User: A tryptophan sits among arginines and lysines at a site on salivary protein 15b from Phlebotomus sand flies. I have an 88-residue minibinder that faces it with two helices.

Target: MKYLGLALISAVFLIGTCQAETPSQKCEEKYKENAERKACIHHCKYQYYGFIDVNYNIAQPEIRKFSNVLMDYGVVDRSKKRELKKVMHDCAKKIKKEARTGDHWLNCRTSIDYYRCVLTSKLIGPQRFDKAIQDYDKTISV

Starting binder: MTKQERKEYLTKIYEKQKKKLLAKIDVVFNQKRAAYKQLRAYKAEGSPDAKKQVKKLWKKLDALEATHQALIDKVVPVNKKLEELANQ

In silico complex, binder last:
């Protein structure tokens, strides 16, 4: 009886902790009843990737992470590292944000506008970009 | 026309098309930023008139967002063509 009760508690605990999700799965579930808020799903994912911080800031750690992912997945050649980081810096500078009480939806749009700015760079092959982000997503358990 | 000359000709055409699209995107982006600034100011004010202005600005932002996305959707295939040309 003691061993059975302990085993049952352990099995329930393990089942509850084994619900690993990708950032896409987690973020889509979080906003499923607000599906019209596509920008917030995008921000949620980019936060888990490390491309934008939780406060909608894009600083050197976020630029370093994003550029490394794009180079690691072959979207941009490593010889173009400085150019890529400059694009991301210029995009982040263009996409300023301020803390806003009750304006969560405005803040969320920062991430998609940043993504659009980077995506339209001549350094970015759009087919490889989408594939790389999808593949990177699958490597992360949240 | 040689294959190289045709590649250079098509690249110039697509780069010119992309430049025009990016200029339009910059205009829409700046309009969105101006509307965001106005929205924040009216939300901070909070008067009944300010609440009416917030509602109008959300409609404007929705229209600008649709325009912005449509322009991005036009840049993507142009970038794809430029990438294909670069790999020839």
């Amino acid at each position: 009886m003691k061993y059975l009760g302990l085993a049952l508690i352990s099995a329930v605990f393990l089942i509850g902790t084994c619900q690993a999700e990708t950032p896409s799965q987690k973020c889509e579930e979080k906003y499923k009843e607000n599906a019209e808020r596509k920008a917030c799903i995008h921000h949620c994912k980019y936060q888990y990737y490390g491309f934008i911080d939780v406060n909608y800031n894009i600083a050197q750690p976020e630029i370093r992470k994003f550029s490394n992912v794009l180079m690691d997945y072959g979207v941009v050649d490593r010889s173009k590292k400085r150019e890529l980081k400059k694009v991301m810096h210029d995009c982040a500078k263009k996409i300023k944000k301020e803390a806003r009480t009750g304006d969560h939806w405005l803040n969320c749009r920062t991430s998609i506008d940043y993504y659009r700015c980077v995506l339209t760079s001549k350094l970015i092959g759009p087919q490889r970009f989408d594939k790389a982000i999808q593949d990177y997503d699958k490597t992360i358990s949240v | 026309m040689t294959k190289q000359e045709r590649k250079e000709y098509l690249t110039k055409i697509y780069e010119k098309q992309k430049k025009k699209l990016l200029a339009k995107i910059d205009v829409v982006f700046n309009q969105k930023r101006a509307a965001y600034k106005q929205l924040r100011a009216y939300k901070a004010e909070g008067s009944p008139d300010a609440k009416k202005q917030v509602k109008k600005l959300w409609k404007k932002l929705d229209a600008l967002e649709a325009t912005h996305q449509a322009l991005i959707d036009k840049v993507v295939p142009v970038n794809k063509k430029l990438e294909e040309l670069a790999n020839q």

Model: Every structure and binding effect here is computed, not measured. Each variant is compared with the working design, the best so far.

User: Binder Lys18, in the first helix, hydrogen-bonds to the backbone of target Thr120. Briefly, how does K18R change predicted binding?

Model: It boosts predicted binding, so K18R enters the working design. Arg18 keeps the hydrogen bond and also rests against target Lys122, which may explain the gain.

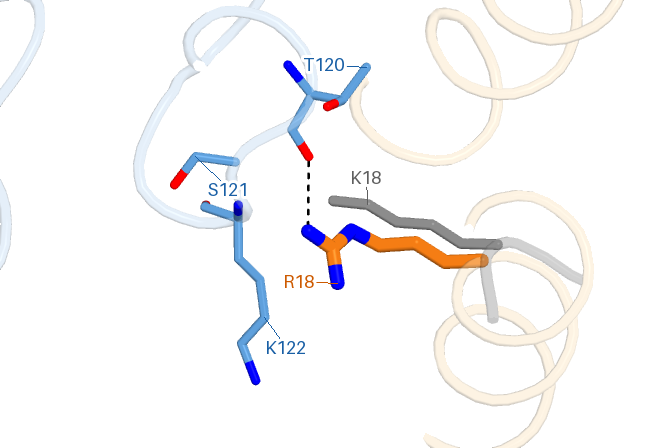
K18R beside target Thr120 and Lys122, with the old side chain gray, the new one orange and target residues blue. Only one of the repeated predictions is pictured each time, with dashes for its possible hydrogen bonds; a bond that most other predictions lack is treated as absent in the text.

User: Binder Glu83, in the second helix, forms a salt bridge with target Arg128. E83D would impair recognition: true?

Model: Not true; modelled recognition stays steady. The shorter Asp83 still reaches that arginine, so either acid seems to serve. Glu83 stays.

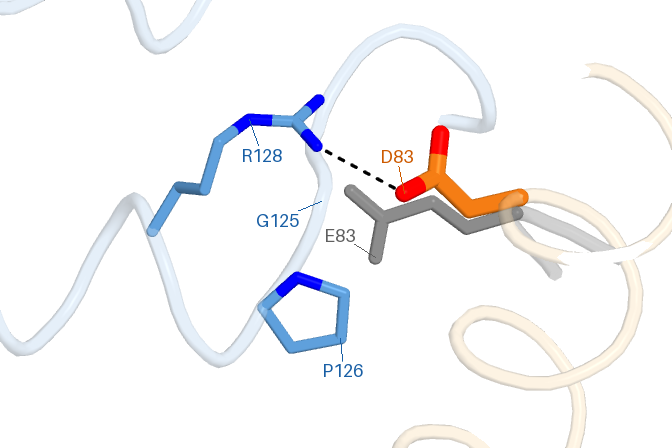
E83D near target Pro126 and Arg128.

User: Binder Lys80 lies against target Gln127. Does K80Y make a weaker binder?

Model: No, predicted binding is about the same. The ring touches target Pro126 as well as Gln127, apparently to little benefit, and is not kept.

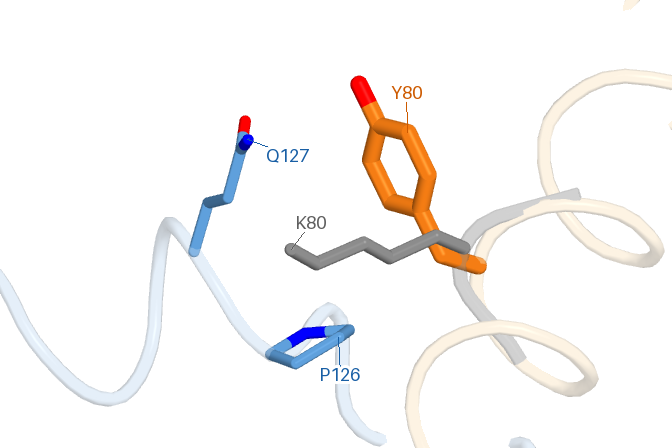
K80Y beside target Pro126 and Gln127.

User: Binder Arg33 touches target Glu98 and pairs with its charge. Is binding lower or higher after R33K?

Model: Neither; it is computed to be essentially the same. Lys33 keeps the contact without the salt bridge, suggesting that this bridge is dispensable. Arg33 remains.

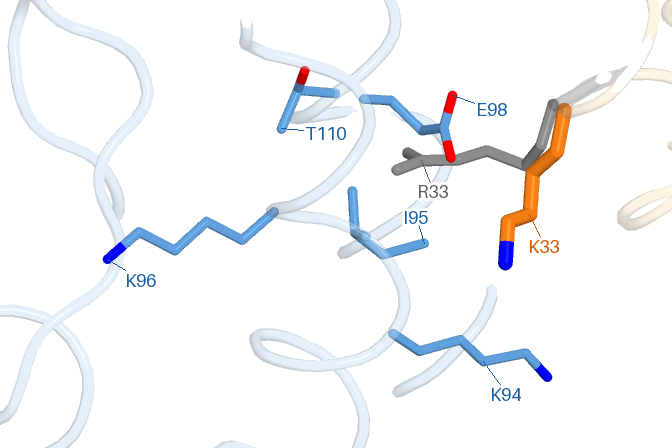
R33K near target Lys94, Ile95 and Glu98.

User: Binder Lys32 bridges to target Asp113, and binder Glu65 to target Arg116, each also near a like charge. Are K32M and E65Y together tolerated without loss of affinity?

Model: No, predicted affinity drops sharply, and no reliable bound arrangement emerges. Removing both charge pairs is a plausible cause, but neither swap can be blamed alone.

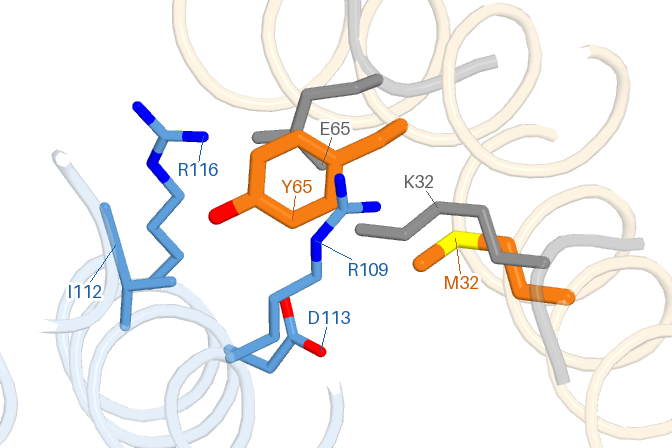
K32M and E65Y with target Arg109, Asp113 and Arg116.

User: Binder Arg40 forms a salt bridge with target Glu98 and touches target Leu106. What does R40W do to binding?

Model: It erodes predicted binding. Trp40 gives up both partners and lies against target Gly102. A bulky ring may fit poorly beside this loop.

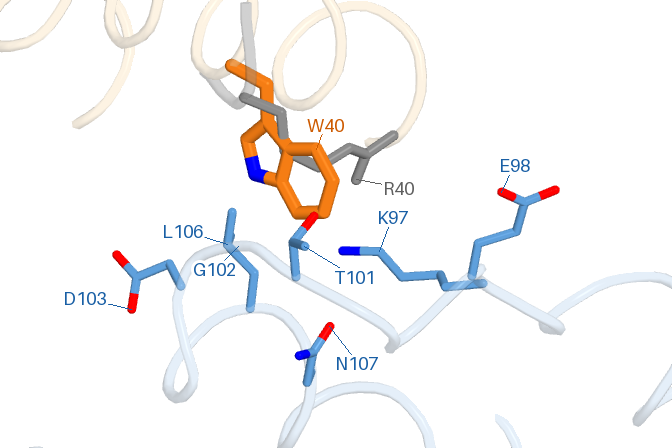
R40W among target Glu98, Gly102 and Leu106.

User: Binder Asp62 pairs with target Arg109, while binder Asn79 hydrogen-bonds to the target's Thr120 backbone and touches its Pro126. Is it true that D62H with N79F would impair recognition?

Model: No, predicted recognition holds steady. His62 has no lasting partner, Phe79 lies against target Thr120 and Pro126, and binder Arg18 loses its hydrogen bond. New packing might offset the lost polar contacts. Neither swap is kept.

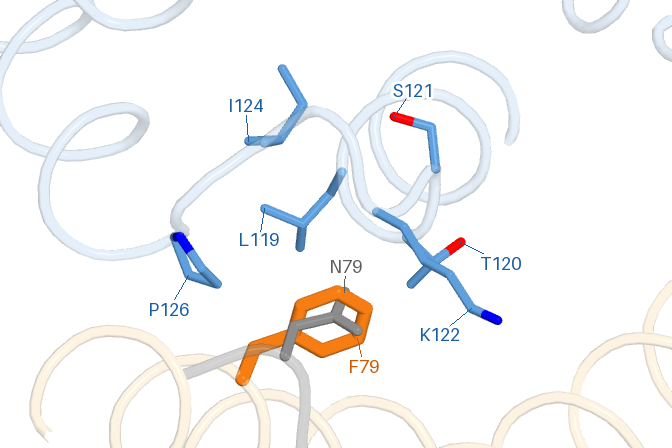
N79F beside target Thr120 and Pro126.

User: Binder Phe29 nestles against target Lys94, Ile95 and Asp113, and binder Glu65 pairs with target Arg116. Do F29V and E65I weaken the binder?

Model: Yes, it is predicted to be far weaker, with no dependable placement on the target. Losing the ring's broad surface, the salt bridge, or both could be responsible.

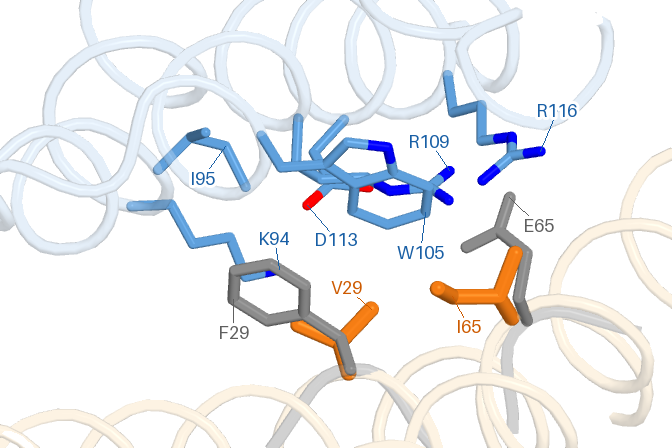
F29V and E65I with target Lys94, Ile95, Asp113 and Arg116.

User: Back to binder Arg40, against target Glu98 and Leu106: does binding fall or rise with R40K?

Model: Neither, by prediction. Lys40 only grazes target Arg100 and Thr101, so the bridge to Glu98 appears unnecessary. The working design keeps arginine.

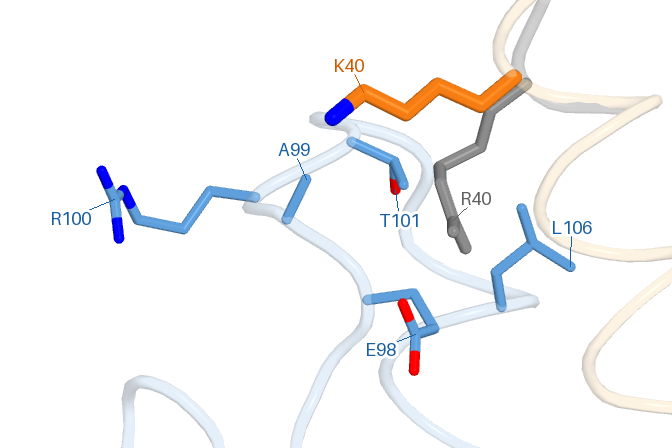
R40K near target Glu98, Arg100 and Thr101.

User: Binder Arg18 contacts the target's Thr120 backbone and Lys122, while binder Leu61 just brushes target Arg109. Are R18L and L61H tolerated together?

Model: No, much of the predicted affinity is lost. Leu18 still touches Lys122 but lacks the hydrogen bond, and His61 remains marginal. Binder Leu39, Asp62 and His68 also lose contacts, suggesting a wider disturbance that cannot be assigned to either swap.

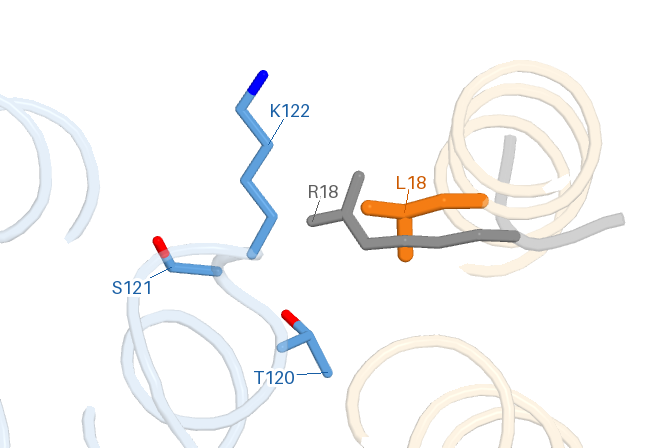
R18L beside target Thr120 and Lys122.

User: How does binding respond to R40L, which removes the binder charge paired with target Glu98?

Model: Predicted binding stays about as is, and the swap is not kept. Leu40 settles against target Thr101 and Asp103, while target Arg109 trades binder Asp62 for Glu65. These contacts may compensate for those lost.

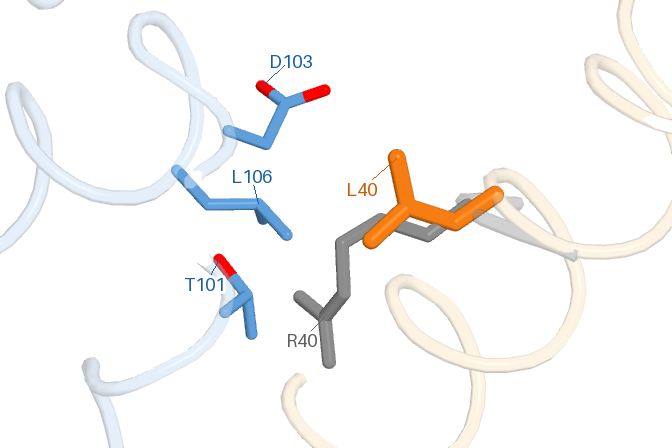
R40L near target Thr101, Asp103 and Leu106, with the old binder laid onto the new pose.

User: Binder Lys32 pairs with target Asp113, close to the positive Arg116. K32N would impair recognition: true?

Model: True, modelled recognition suffers. The short, neutral Asn32 finds no consistent partner. The lysine's salt bridge seems worth more than any repulsion it brings.

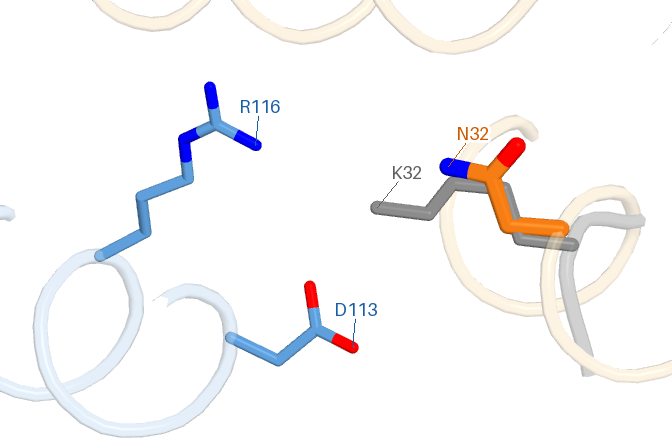
K32N with target Asp113 and Arg116.

User: Does R40H, replacing the binder arginine against target Glu98 and Leu106, give a weaker binder?

Model: Yes, weaker by prediction. His40 only skims Leu106, and binder Leu39 and Trp58 lose some packing. Since lysine and leucine are tolerated but histidine and tryptophan are not, ring shape is a likelier problem than lost charge.

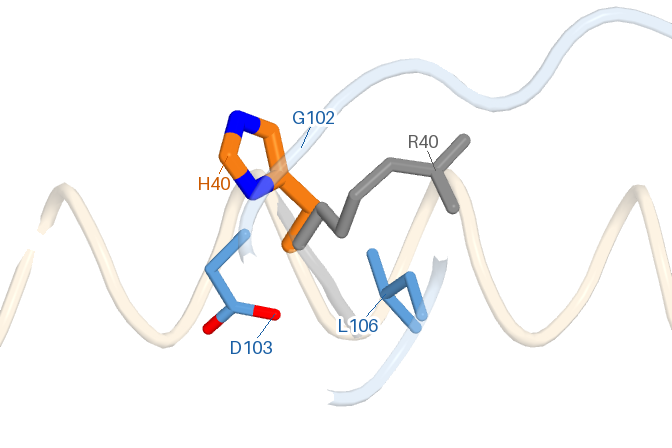
R40H near target Gly102, Asp103 and Leu106, with the old binder laid onto the new pose.

User: Binder His68 leans on target Arg116, and binder Asn79 meets the target's Thr120 backbone and Pro126. Is binding lower or higher after H68K with N79S?

Model: Predicted binding is far lower, and the complex is too uncertain to read contacts from. Lysine might repel Arg116, and serine might fall short of the backbone, but their effects are not separated.

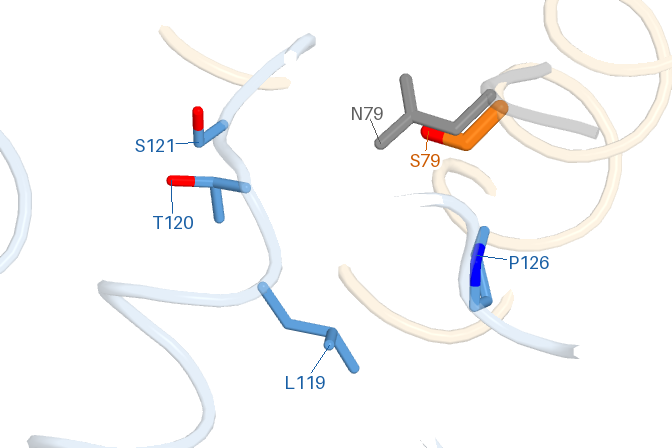
N79S near target Thr120 and Pro126.

User: Binder Ile72 rests on target Arg116. Is I72V tolerated without loss of affinity?

Model: Yes, and predicted affinity even improves, so I72V joins the working design. Val72 touches both target Arg116 and Thr120, and binder Glu65 gains a bridge to target Arg109. The smaller side chain may let the helix seat more snugly.

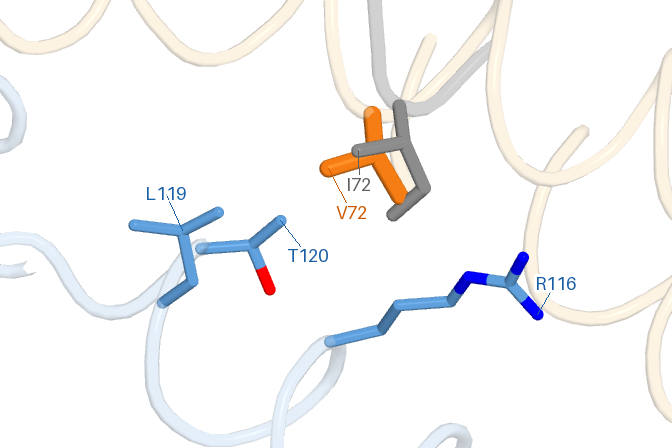
I72V beside target Arg116, Leu119 and Thr120.

User: Binder Tyr36 lies against target Leu106 and Arg109, while binder Lys80 now only brushes target Gln127. How do Y36A and K80Q change binding?

Model: They boost predicted binding, and both are kept. Ala36 makes only glancing contact with the tyrosine's partners, as does Gln80 with target Pro126 and Gln127. The contacts do not explain the gain, and neither swap can take sole credit.

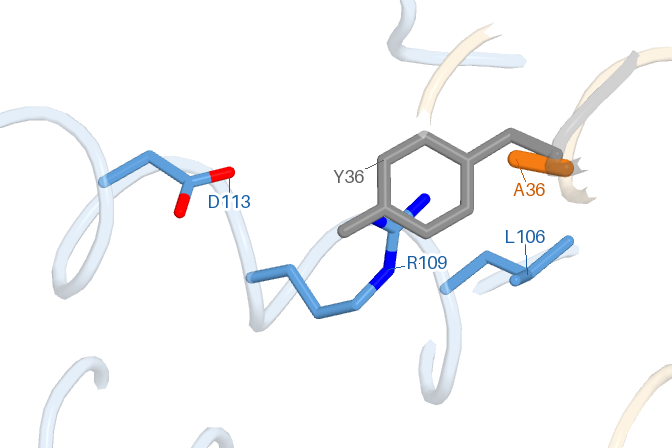
Y36A near target Leu106, Arg109 and Asp113.

User: Which design comes out best overall?

Model: The one carrying K18R, Y36A, I72V and K80Q, which is predicted to bind far better than the start, with a confidently modelled interface.

Its sequence: MTKQERKEYLTKIYEKQRKKLLAKIDVVFNQKRAAAKQLRAYKAEGSPDAKKQVKKLWKKLDALEATHQALVDKVVPVNQKLEELANQ

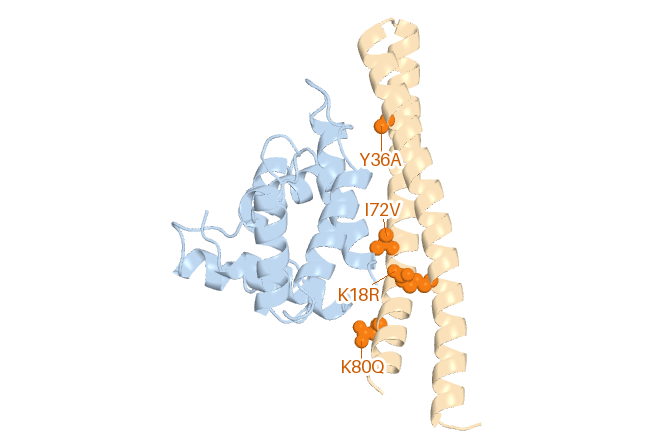
The whole final complex, target pale blue and binder pale orange, with side chains that differ from the start as orange spheres.

User: What does this target want from a binder?

Model: The predictions favor matched charges at the center: binder Lys32 against target Asp113 and, on the evidence of paired swaps only, binder Glu65 against target Arg116. Aromatic Phe29, His68 and backbone-bonding Asn79 on the binder are sensible to keep, though none is changed alone, and one pair tolerates Phe79. Binder Trp58 covers target Trp105 and Leu106, but is never varied.

Around target Thr120, the predictions favor a hydrogen-bonding arginine at binder position 18 and a compact valine at 72. They also favor alanine at 36 together with glutamine at 80, while positions 33 and 83 accept swaps that keep their charge. They disfavor aromatic rings at 40, a short neutral side chain at 32, and combinations that strip away the central salt bridges and packing.